# Replacements in a minibinder against glutathione-specific gamma-glutamylcyclotransferase

The target is glutathione-specific gamma-glutamylcyclotransferase from Gammaproteobacteria.

Target sequence: MKWIFSYGSLIWRPAIPYIKRRKASLSGWSRRFWQLSSDHRGTLVSPGRVVTLVRDRSSQCVGVAFGIADRDWDEVKNNLDYREKNGYKRHLVQIAFENKGSTTALTYIAGPENPSYSPFSGLSRDIVNQVLRAVGPSGTNLQYLSSLNESLREMGTEDHEVSSLLEAVLELKGAS

Starting binder sequence: SREEQFRQLMKRIAKLFVRLLEQVAKATGSKNLEEAKKKITSEVLRRFLKMVEWQLRQFLDSQ

This is the structural model for those sequences.
Amino acid sequence: MKWIFSYGSLIWRPAIPYIKRRKASLSGWSRRFWQLSSDHRGTLVSPGRVVTLVRDRSSQCVGVAFGIADRDWDEVKNNLDYREKNGYKRHLVQIAFENKGSTTALTYIAGPENPSYSPFSGLSRDIVNQVLRAVGPSGTNLQYLSSLNESLREMGTEDHEVSSLLEAVLELKGAS
Amino acid sequence: SREEQFRQLMKRIAKLFVRLLEQVAKATGSKNLEEAKKKITSEVLRRFLKMVEWQLRQFLDSQ
């Protein structure tokens, strides 16, 4: 059995043949909405924002580890490697489970070399409006953000990067 | 083969450009792709070209 660590959409839409699903944490990384989405949650004309991981020694990222049967691993890896055409690179990381124990897991991270990497500091009006207005084939950027926040809360976790952006976007939506 | 891999890359880039034109047409209310092509902004074109450059670099690095 091999492990995939998900910090994004796989949490509520896994679409992979897993045999185990466990809450897990990854130390030294934080979730950031620094990846532009031009294919799922936005368009090239009006891109959305989805998550990547950014190195942050004092942080941890809570997500889901999916246990994959060895016979399914090559198929799952090939399916997820298709995502690298959007600039996510494979990383082997150490994850910790809630009830003690750790393992190596595969995860996908978009870094500064990615053409859609778009860091920001602070929640400007432009950033909040970008997220509020973006829509793609997989639905609205707000739906992505809401689903991620809900999934984390259902696991007993709050990620301030997620909740503060969601709060700001909902405030802007309510004001219009 | 290397040639086949490059041909598949070119097909993928061509499909991405058609998708871009369709997105611009929808966003600007253009009636056809020719009209939409005239309305591609510099920023949208820059994003597309960054994606193309990245795809080419990945191909070259895999050799």
């Amino acid at each position: 059995m091999k492990w995939i660590f998900s910090y994004g959409s796989l949490i509520w839409r896994p679409a992979i043949p897993y045999i185990k699903r466990r809450k897990a944490s990854l130390s030294g990384w934080s979730r950031r909405f620094w990846q532009l989405s031009s294919d799922h949650r936005g368009t090239l004309v009006s891109p959305g924002r989805v998550v990547t991981l950014v190195r942050d020694r004092s942080s941890q990222c809570v997500g889901v580890a999916f246990g994959i049967a060895d016979r399914d691993w090559d198929e799952v890896k090939n399916n997820l490697d298709y995502r690298e055409k959007n600039g996510y690179k494979r990383h082997l990381v150490q994850i910790a489970f809630e009830n003690k124990g750790s393992t190596t897991a595969l995860t996908y991270i978009a870094g500064p070399e990615n053409p859609s990497y778009s860091p920001f500091s602070g929640l400007s009006r432009d950033i909040v409006n970008q997220v509020l207005r973006a829509v793609g084939p997989s639905g609205t950027n707000l739906q992505y953000l809401s689903s991620l926040n809900e999934s984390l809360r259902e696991m007993g976790t709050e990620d301030h990067e997620v909740s503060s952006l969601l709060e700001a976007v909902l405030e802007l939506k309510g004001a219009s | 083969s290397r040639e086949e891999q490059f041909r598949q890359l070119m097909k993928r880039i061509a499909k991405l450009f058609v998708r871009l034109l369709e997105q611009v047409a929808k966003a600007t209310g253009s009636k056809n792709l020719e009209e939409a092509k005239k309305k591609i902004t510099s920023e949208v074109l820059r994003r597309f070209l960054k994606m193309v450059e990245w795809q080419l670099r990945q191909f070259l690095d895999s050799q």

All structures and binding outcomes described here are computational predictions, not experimental measurements.

## Q23W

Q23W, in helix 1 of the binder, is predicted to diminish binding relative to the starting design, which remains the parent. Gln23 rests against target Thr43 and hydrogen bonds to the backbone of target Leu44. The mutant cannot be placed reliably, perhaps because a bulky indole fits poorly so close to this loop.

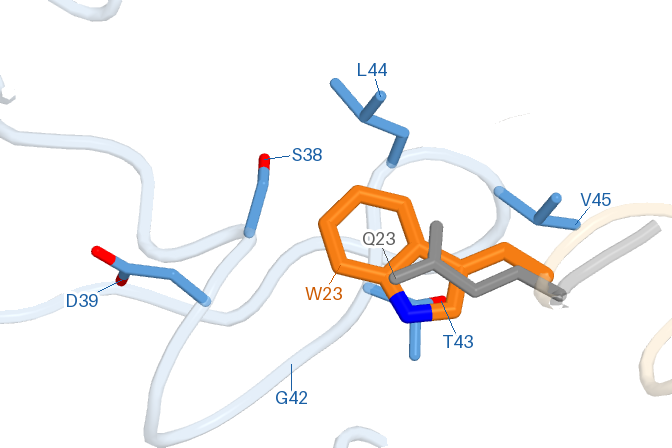
Q23W overlaid on the parent's pose, with the old side chain gray, the new one orange and target residues, including Thr43 and Leu44, blue. These views use one predicted model apiece and draw its polar contacts as dashes; some don't hold up in repeat predictions, and the text doesn't count them.

## A27L

The helix 1 replacement A27L is expected to hurt. Binder Ala27 only grazes target Val45, and with leucine there the binding mode becomes uncertain. There may be too little room for a larger side chain, and alanine stays.

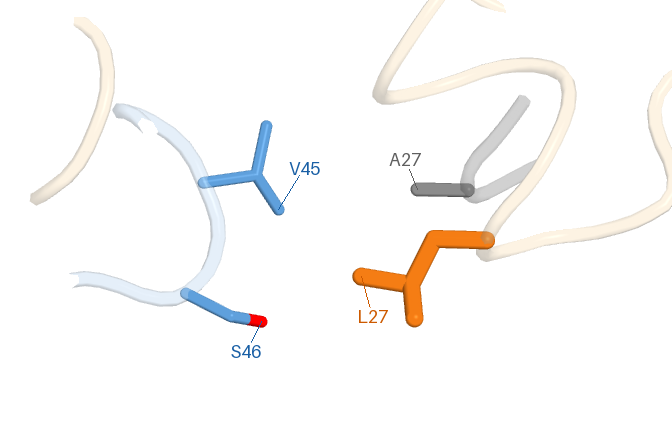
A27L beside target Val45 and Ser46.

## Q23H

Q23H is computed to be unfavorable and is discarded. Where binder Gln23 engages target Thr43 and Leu44, the histidine mutant yields no dependable complex. Together with the tryptophan result, this suggests that rigid rings suit the position poorly, even when they can form hydrogen bonds.

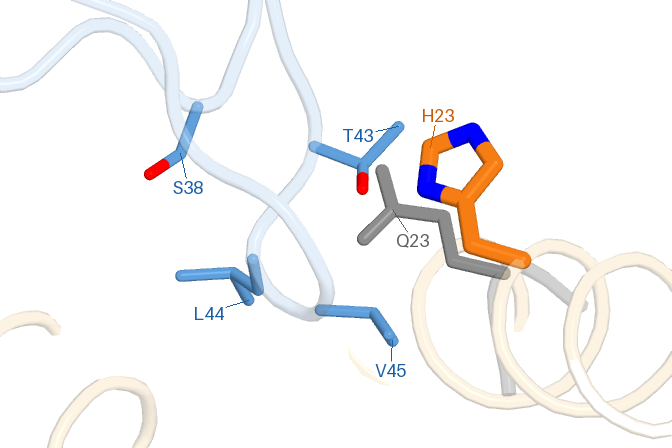
Q23H near target Thr43, Leu44 and Val45.

## Q23D

Q23D is predicted to boost binding greatly, and this mutant becomes the parent. Like glutamine, Asp23 touches target Thr43 and hydrogen bonds to the Leu44 backbone. Elsewhere, binder Ala27 now packs against target Val45, and binder Arg47 against target Leu44. The shorter side chain plausibly lets the binder sit closer to the loop while keeping its polar anchor.

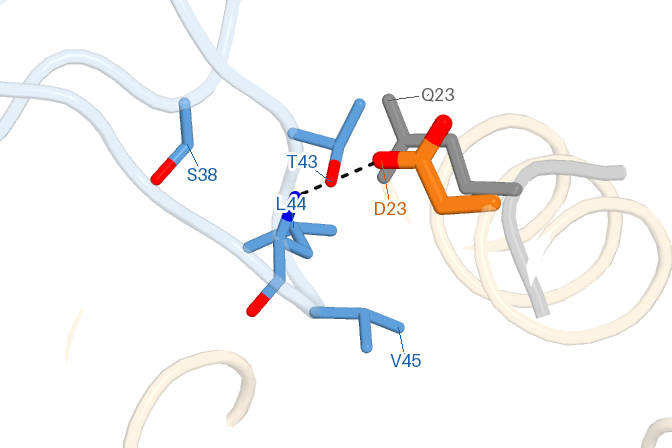
Q23D with target Ser38, Thr43, Leu44 and Val45.

## V24W, R47M, M51G and W54H

The mutant combining V24W, R47M, M51G and W54H is far inferior by the score and is dropped. In the parent, Val24 of helix 1 skims target Val45. On helix 3, Arg47 hydrogen bonds to the backbone of target Leu44, Met51 leans on that leucine, and Trp54 covers target Lys85, Asn86, Gly87 and Pro115. No reliable arrangement survives. Lost hydrogen bonding, lost packing and a helix-weakening glycine could all contribute.

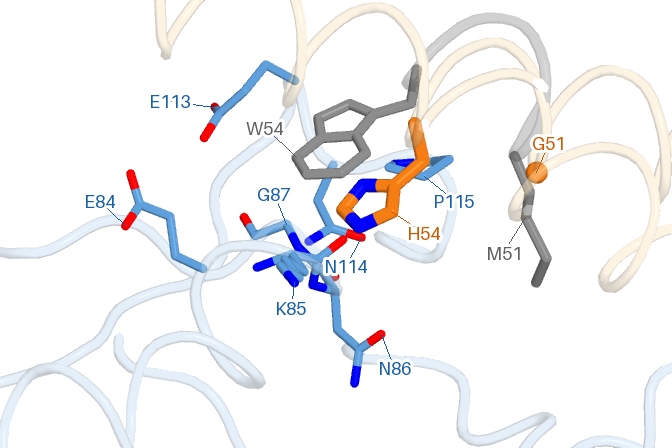
W54H and M51G overlaid on the parent's pose, near target Lys85, Gly87 and Pro115.

## R19K and W54Y

Together, R19K and W54Y are expected to help, and both pass into the parent. On helix 1, Arg19 contacts target Asp39, whereas Lys19 also reaches target Ser38 and Leu44 and hydrogen bonds to the Ser38 backbone. Lysine offers an amine for a backbone carbonyl and a hydrocarbon stem for packing. The smaller Tyr54 keeps target Gly87 and Pro115 but gives up Lys85 and Asn86. Binder Asp23 gains packing with target Leu44 as binder Arg47 loses it. The new hydrogen bond may explain the gain, but neither replacement is tested alone.

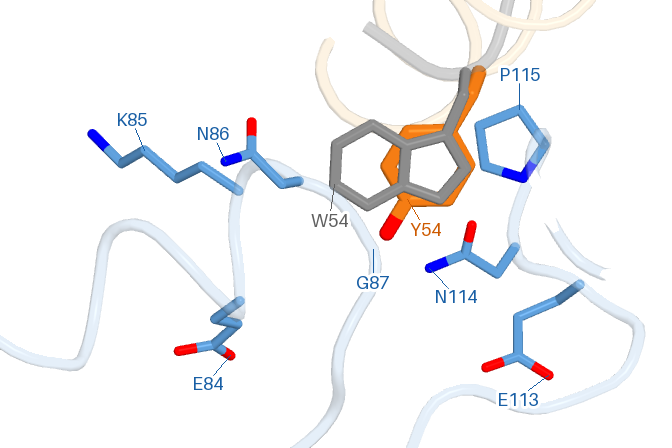
W54Y facing target Lys85, Asn86, Gly87 and Pro115.

## R12A, K19S, L20Y and Y54L

Combining R12A, K19S, L20Y and Y54L is predicted to diminish binding sharply, so the parent stands. Removing binder Arg12 should relieve repulsion from target Lys85, yet the mutant finds no convincing position. Any relief is probably outweighed elsewhere: serine lacks the reach of Lys19 toward target Ser38, tyrosine may crowd target Leu44 where Leu20 fits, and Leu54 offers no ring to target Gly87 and Pro115.

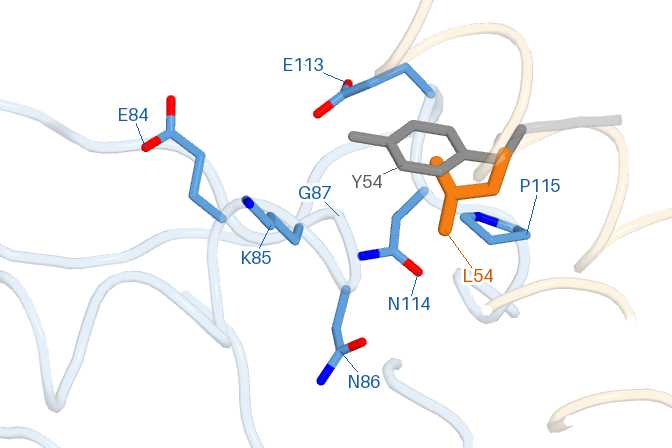
Y54L superimposed on the parent's pose, with target Gly87 and Pro115.

## L20F and D23S

The helix 1 pair L20F and D23S is computed to be strongly unfavorable and is not kept. Both parent residues engage target Leu44, Leu20 through nonpolar contact and Asp23 through a backbone hydrogen bond. The mutant's placement is uncertain. Phenylalanine may be too bulky, or serine too short to preserve the anchor.

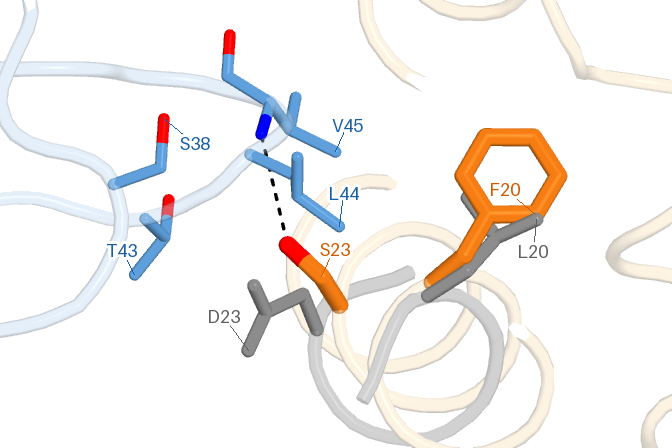
D23S and L20F beside target Thr43 and Leu44.

## L20Y and Y54F

With L20Y and Y54F, the mutant is far inferior by the score, and the parent is retained. The contacts of binder Leu20 with target Leu44, and of binder Tyr54 with target Gly87 and Pro115, give way to an ill-defined complex. Phenylalanine preserves the ring at position 54, so suspicion falls on position 20, although a role for the Tyr54 hydroxyl cannot be excluded.

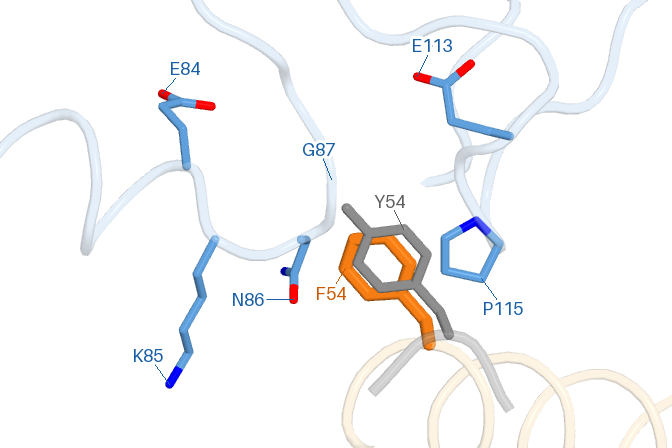
Y54F near target Lys85, Gly87 and Pro115.

## V44A, M51I, D61K and S62A

The helix 3 set V44A, M51I, D61K and S62A is predicted to boost binding and is carried forward whole. Binder Ala44 keeps its contact with target Val45, and Ile51 with target Pro115, but neither retains its predecessor's packing against target Leu44. Binder Asp23 also loses that packing, while binder Val24 settles onto target Val45. Positions 61 and 62 make no lasting target contact before or after. A smaller residue at binder position 44 may let the helices close around Val45.

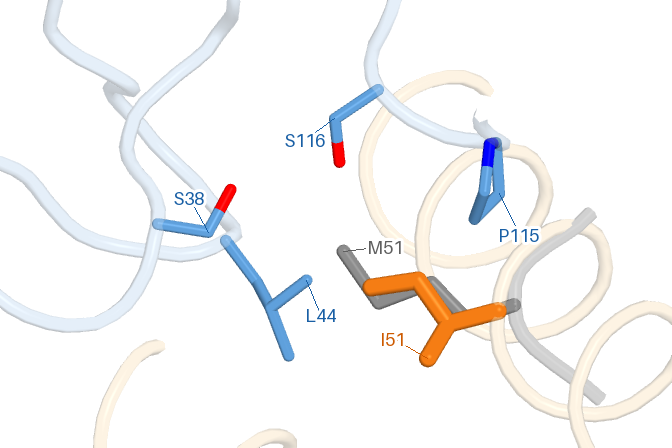
M51I with target Ser38, Leu44, Pro115 and Ser116.

## S42P

S42P is computed to be essentially neutral and is not adopted. Neither residue has a persistent target contact. Proline usually disrupts helices, but this position lies early in binder helix 3, where it may be easier to accommodate.

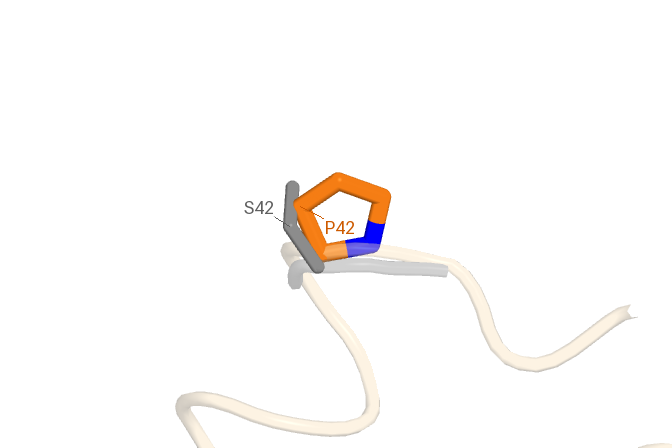
S42P, with no target residue close enough to be drawn.

## R47E and Y54L

R47E with Y54L is expected to hurt severely, leaving the parent in place. Binder Arg47 hydrogen bonds to the backbone of target Leu44 and lies against target Pro47, while binder Tyr54 covers target Gly87 and Pro115. The mutant has no trustworthy binding mode. Glutamate cannot donate arginine's hydrogen bond, and leucine lacks a flat aromatic face, so either loss could be responsible.

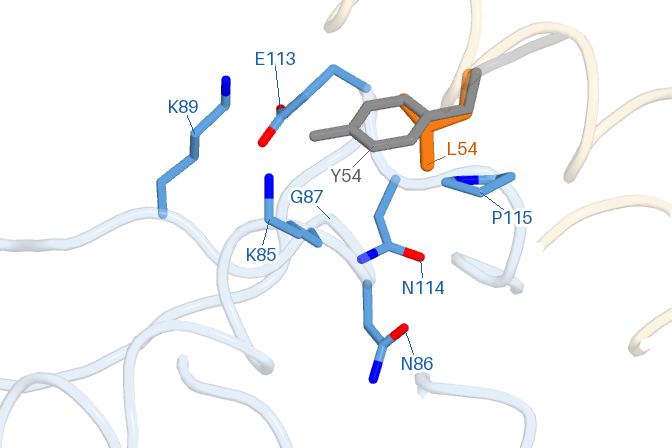
Y54L laid onto the parent's pose, near target Gly87, Lys89 and Pro115.

## K19R, A44T, R47E and K50L

The combination of K19R, A44T, R47E and K50L is computed to be highly unfavorable and is set aside. It alters the binder residues that hydrogen bond to target Ser38 and Leu44 from positions 19 and 47, enlarges Ala44 beside target Val45, and replaces Lys50, which only brushes target Pro115. The complex is no longer well defined. Earlier parents tolerate Arg19, so the charge reversal at position 47 is a likelier cause, though it is not isolated.

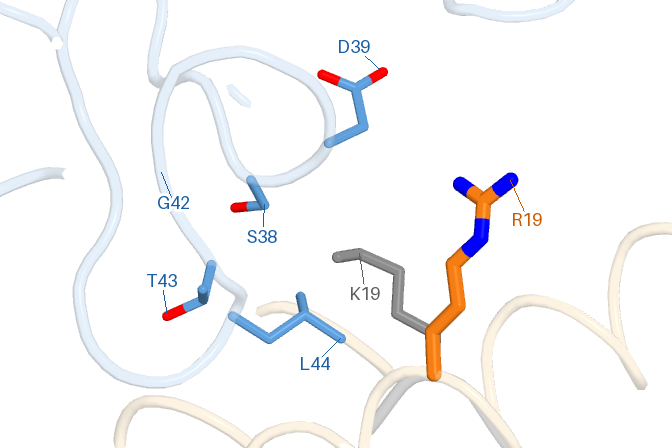
K19R overlaid on the parent's pose, beside target Ser38, Asp39 and Leu44.

## K37R

By the score, K37R is about level with the parent, which keeps lysine. This helix 2 replacement preserves the positive charge, and neither side chain consistently reaches the target.

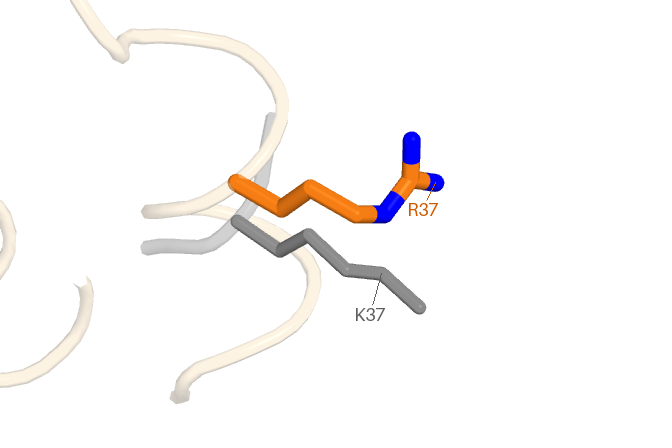
K37R, with no target residue near enough to appear.

## Q58E

Q58E is predicted to leave binding about the same and is not carried forward. Gln58, on binder helix 3, makes only marginal contact with target Lys89, whereas Glu58 forms a salt bridge with it. The contacts alone do not explain the lack of gain; the cost of stripping water from the charges may offset their attraction.

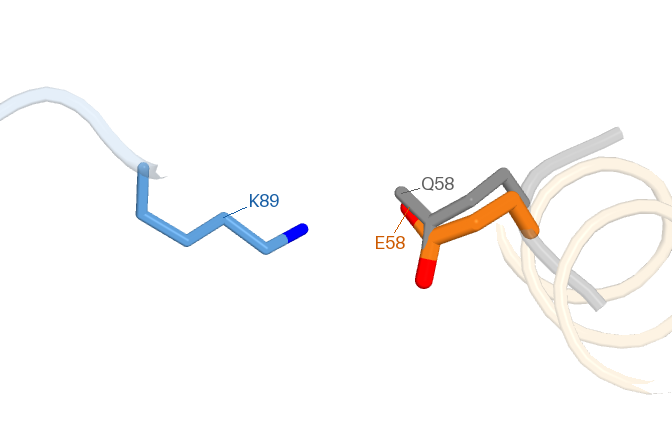
Q58E opposite target Lys89.

## A44V

The reversion A44V is expected to hurt, so the binder keeps Ala44. Both side chains touch target Val45, leaving no obvious explanation in the contacts. Alanine may allow a closer fit or stabilize helix 3 better than the branched valine. This isolated comparison suggests that V44A contributes to the earlier gain.

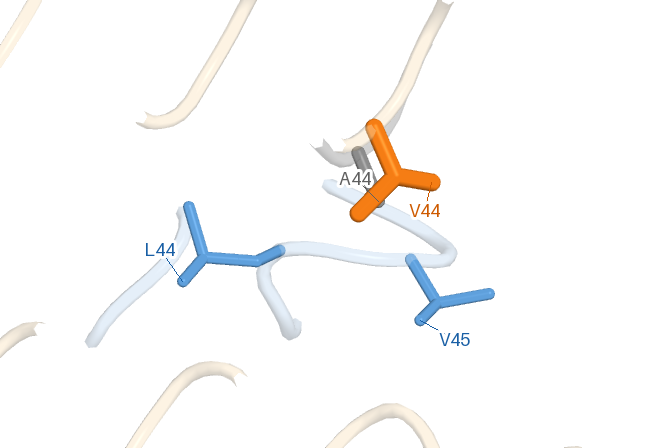
A44V next to target Leu44 and Val45.

## D23S and R47I

Pairing D23S with R47I is predicted to diminish binding greatly, and neither is kept. Binder Asp23 and Arg47 hold the backbone of target Leu44 from different helices, while touching target Thr43 and Pro47, respectively. The mutant cannot be positioned with confidence. Isoleucine has no side-chain hydrogen bond donor and serine may not reach, so the grip on this loop is probably lost.

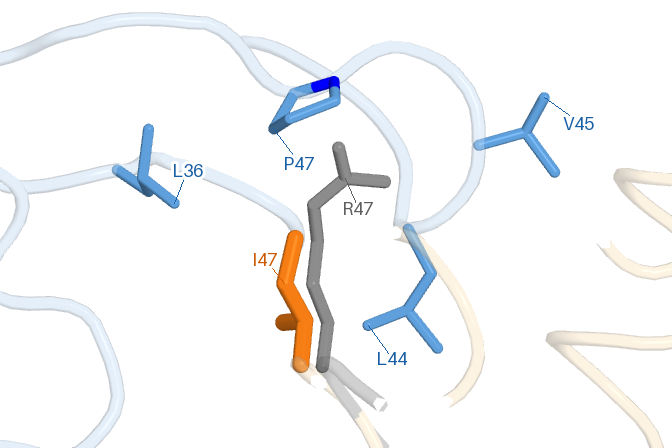
R47I among target Leu36, Leu44, Val45 and Pro47.

## Final design

The best design carries R19K, Q23D, V44A, M51I, W54Y, D61K and S62A. It is far superior to the starting binder by the score, and its interface is predicted with confidence.

Final binder sequence: SREEQFRQLMKRIAKLFVKLLEDVAKATGSKNLEEAKKKITSEALRRFLKIVEYQLRQFLKAQ

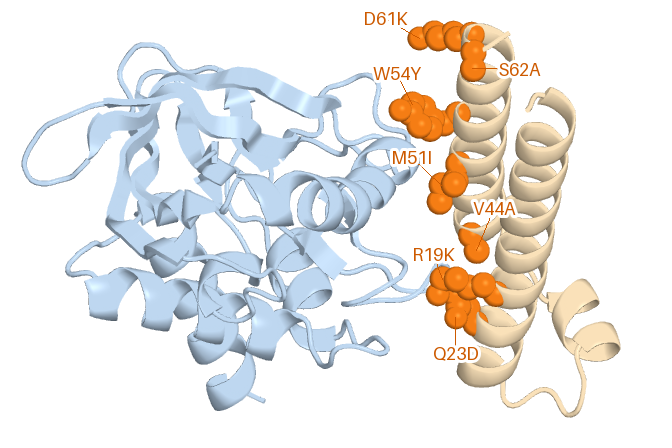
The final complex, with the target pale blue, the binder pale orange and side chains that differ from the start as orange spheres.

## What the target wants from a binder

The predictions favor a close grip on the target loop from Ser38 to Pro47. Binder Lys19 hydrogen bonds to the backbone of target Ser38, and binder Asp23 and Arg47 to that of target Leu44. The short aspartate has the clearest individual support, while the evidence for long, positively charged donors at 19 and 47 comes from combined replacements. Modest nonpolar side chains surround these anchors: binder Leu20 meets target Leu44, and binder Val24, Ala27 and Ala44 meet target Val45.

At a second patch, the favored binder lays aromatic Tyr54 over target Gly87 and Pro115, adds Ile51 against that proline, and hydrogen bonds through Gln55 to the backbone of target Lys85.

The predictions disfavor tryptophan or histidine at binder position 23, leucine at 27 and valine at 44. Aromatics at 20, serine at 23, loss of Arg47 and leucine at 54 also look risky, though each appears only alongside other replacements. Changes away from the interface at 37 and 42, and a salt bridge to target Lys89, bring no predicted gain. Overall, the predictions favor backbone hydrogen bonds and compact packing over added bulk.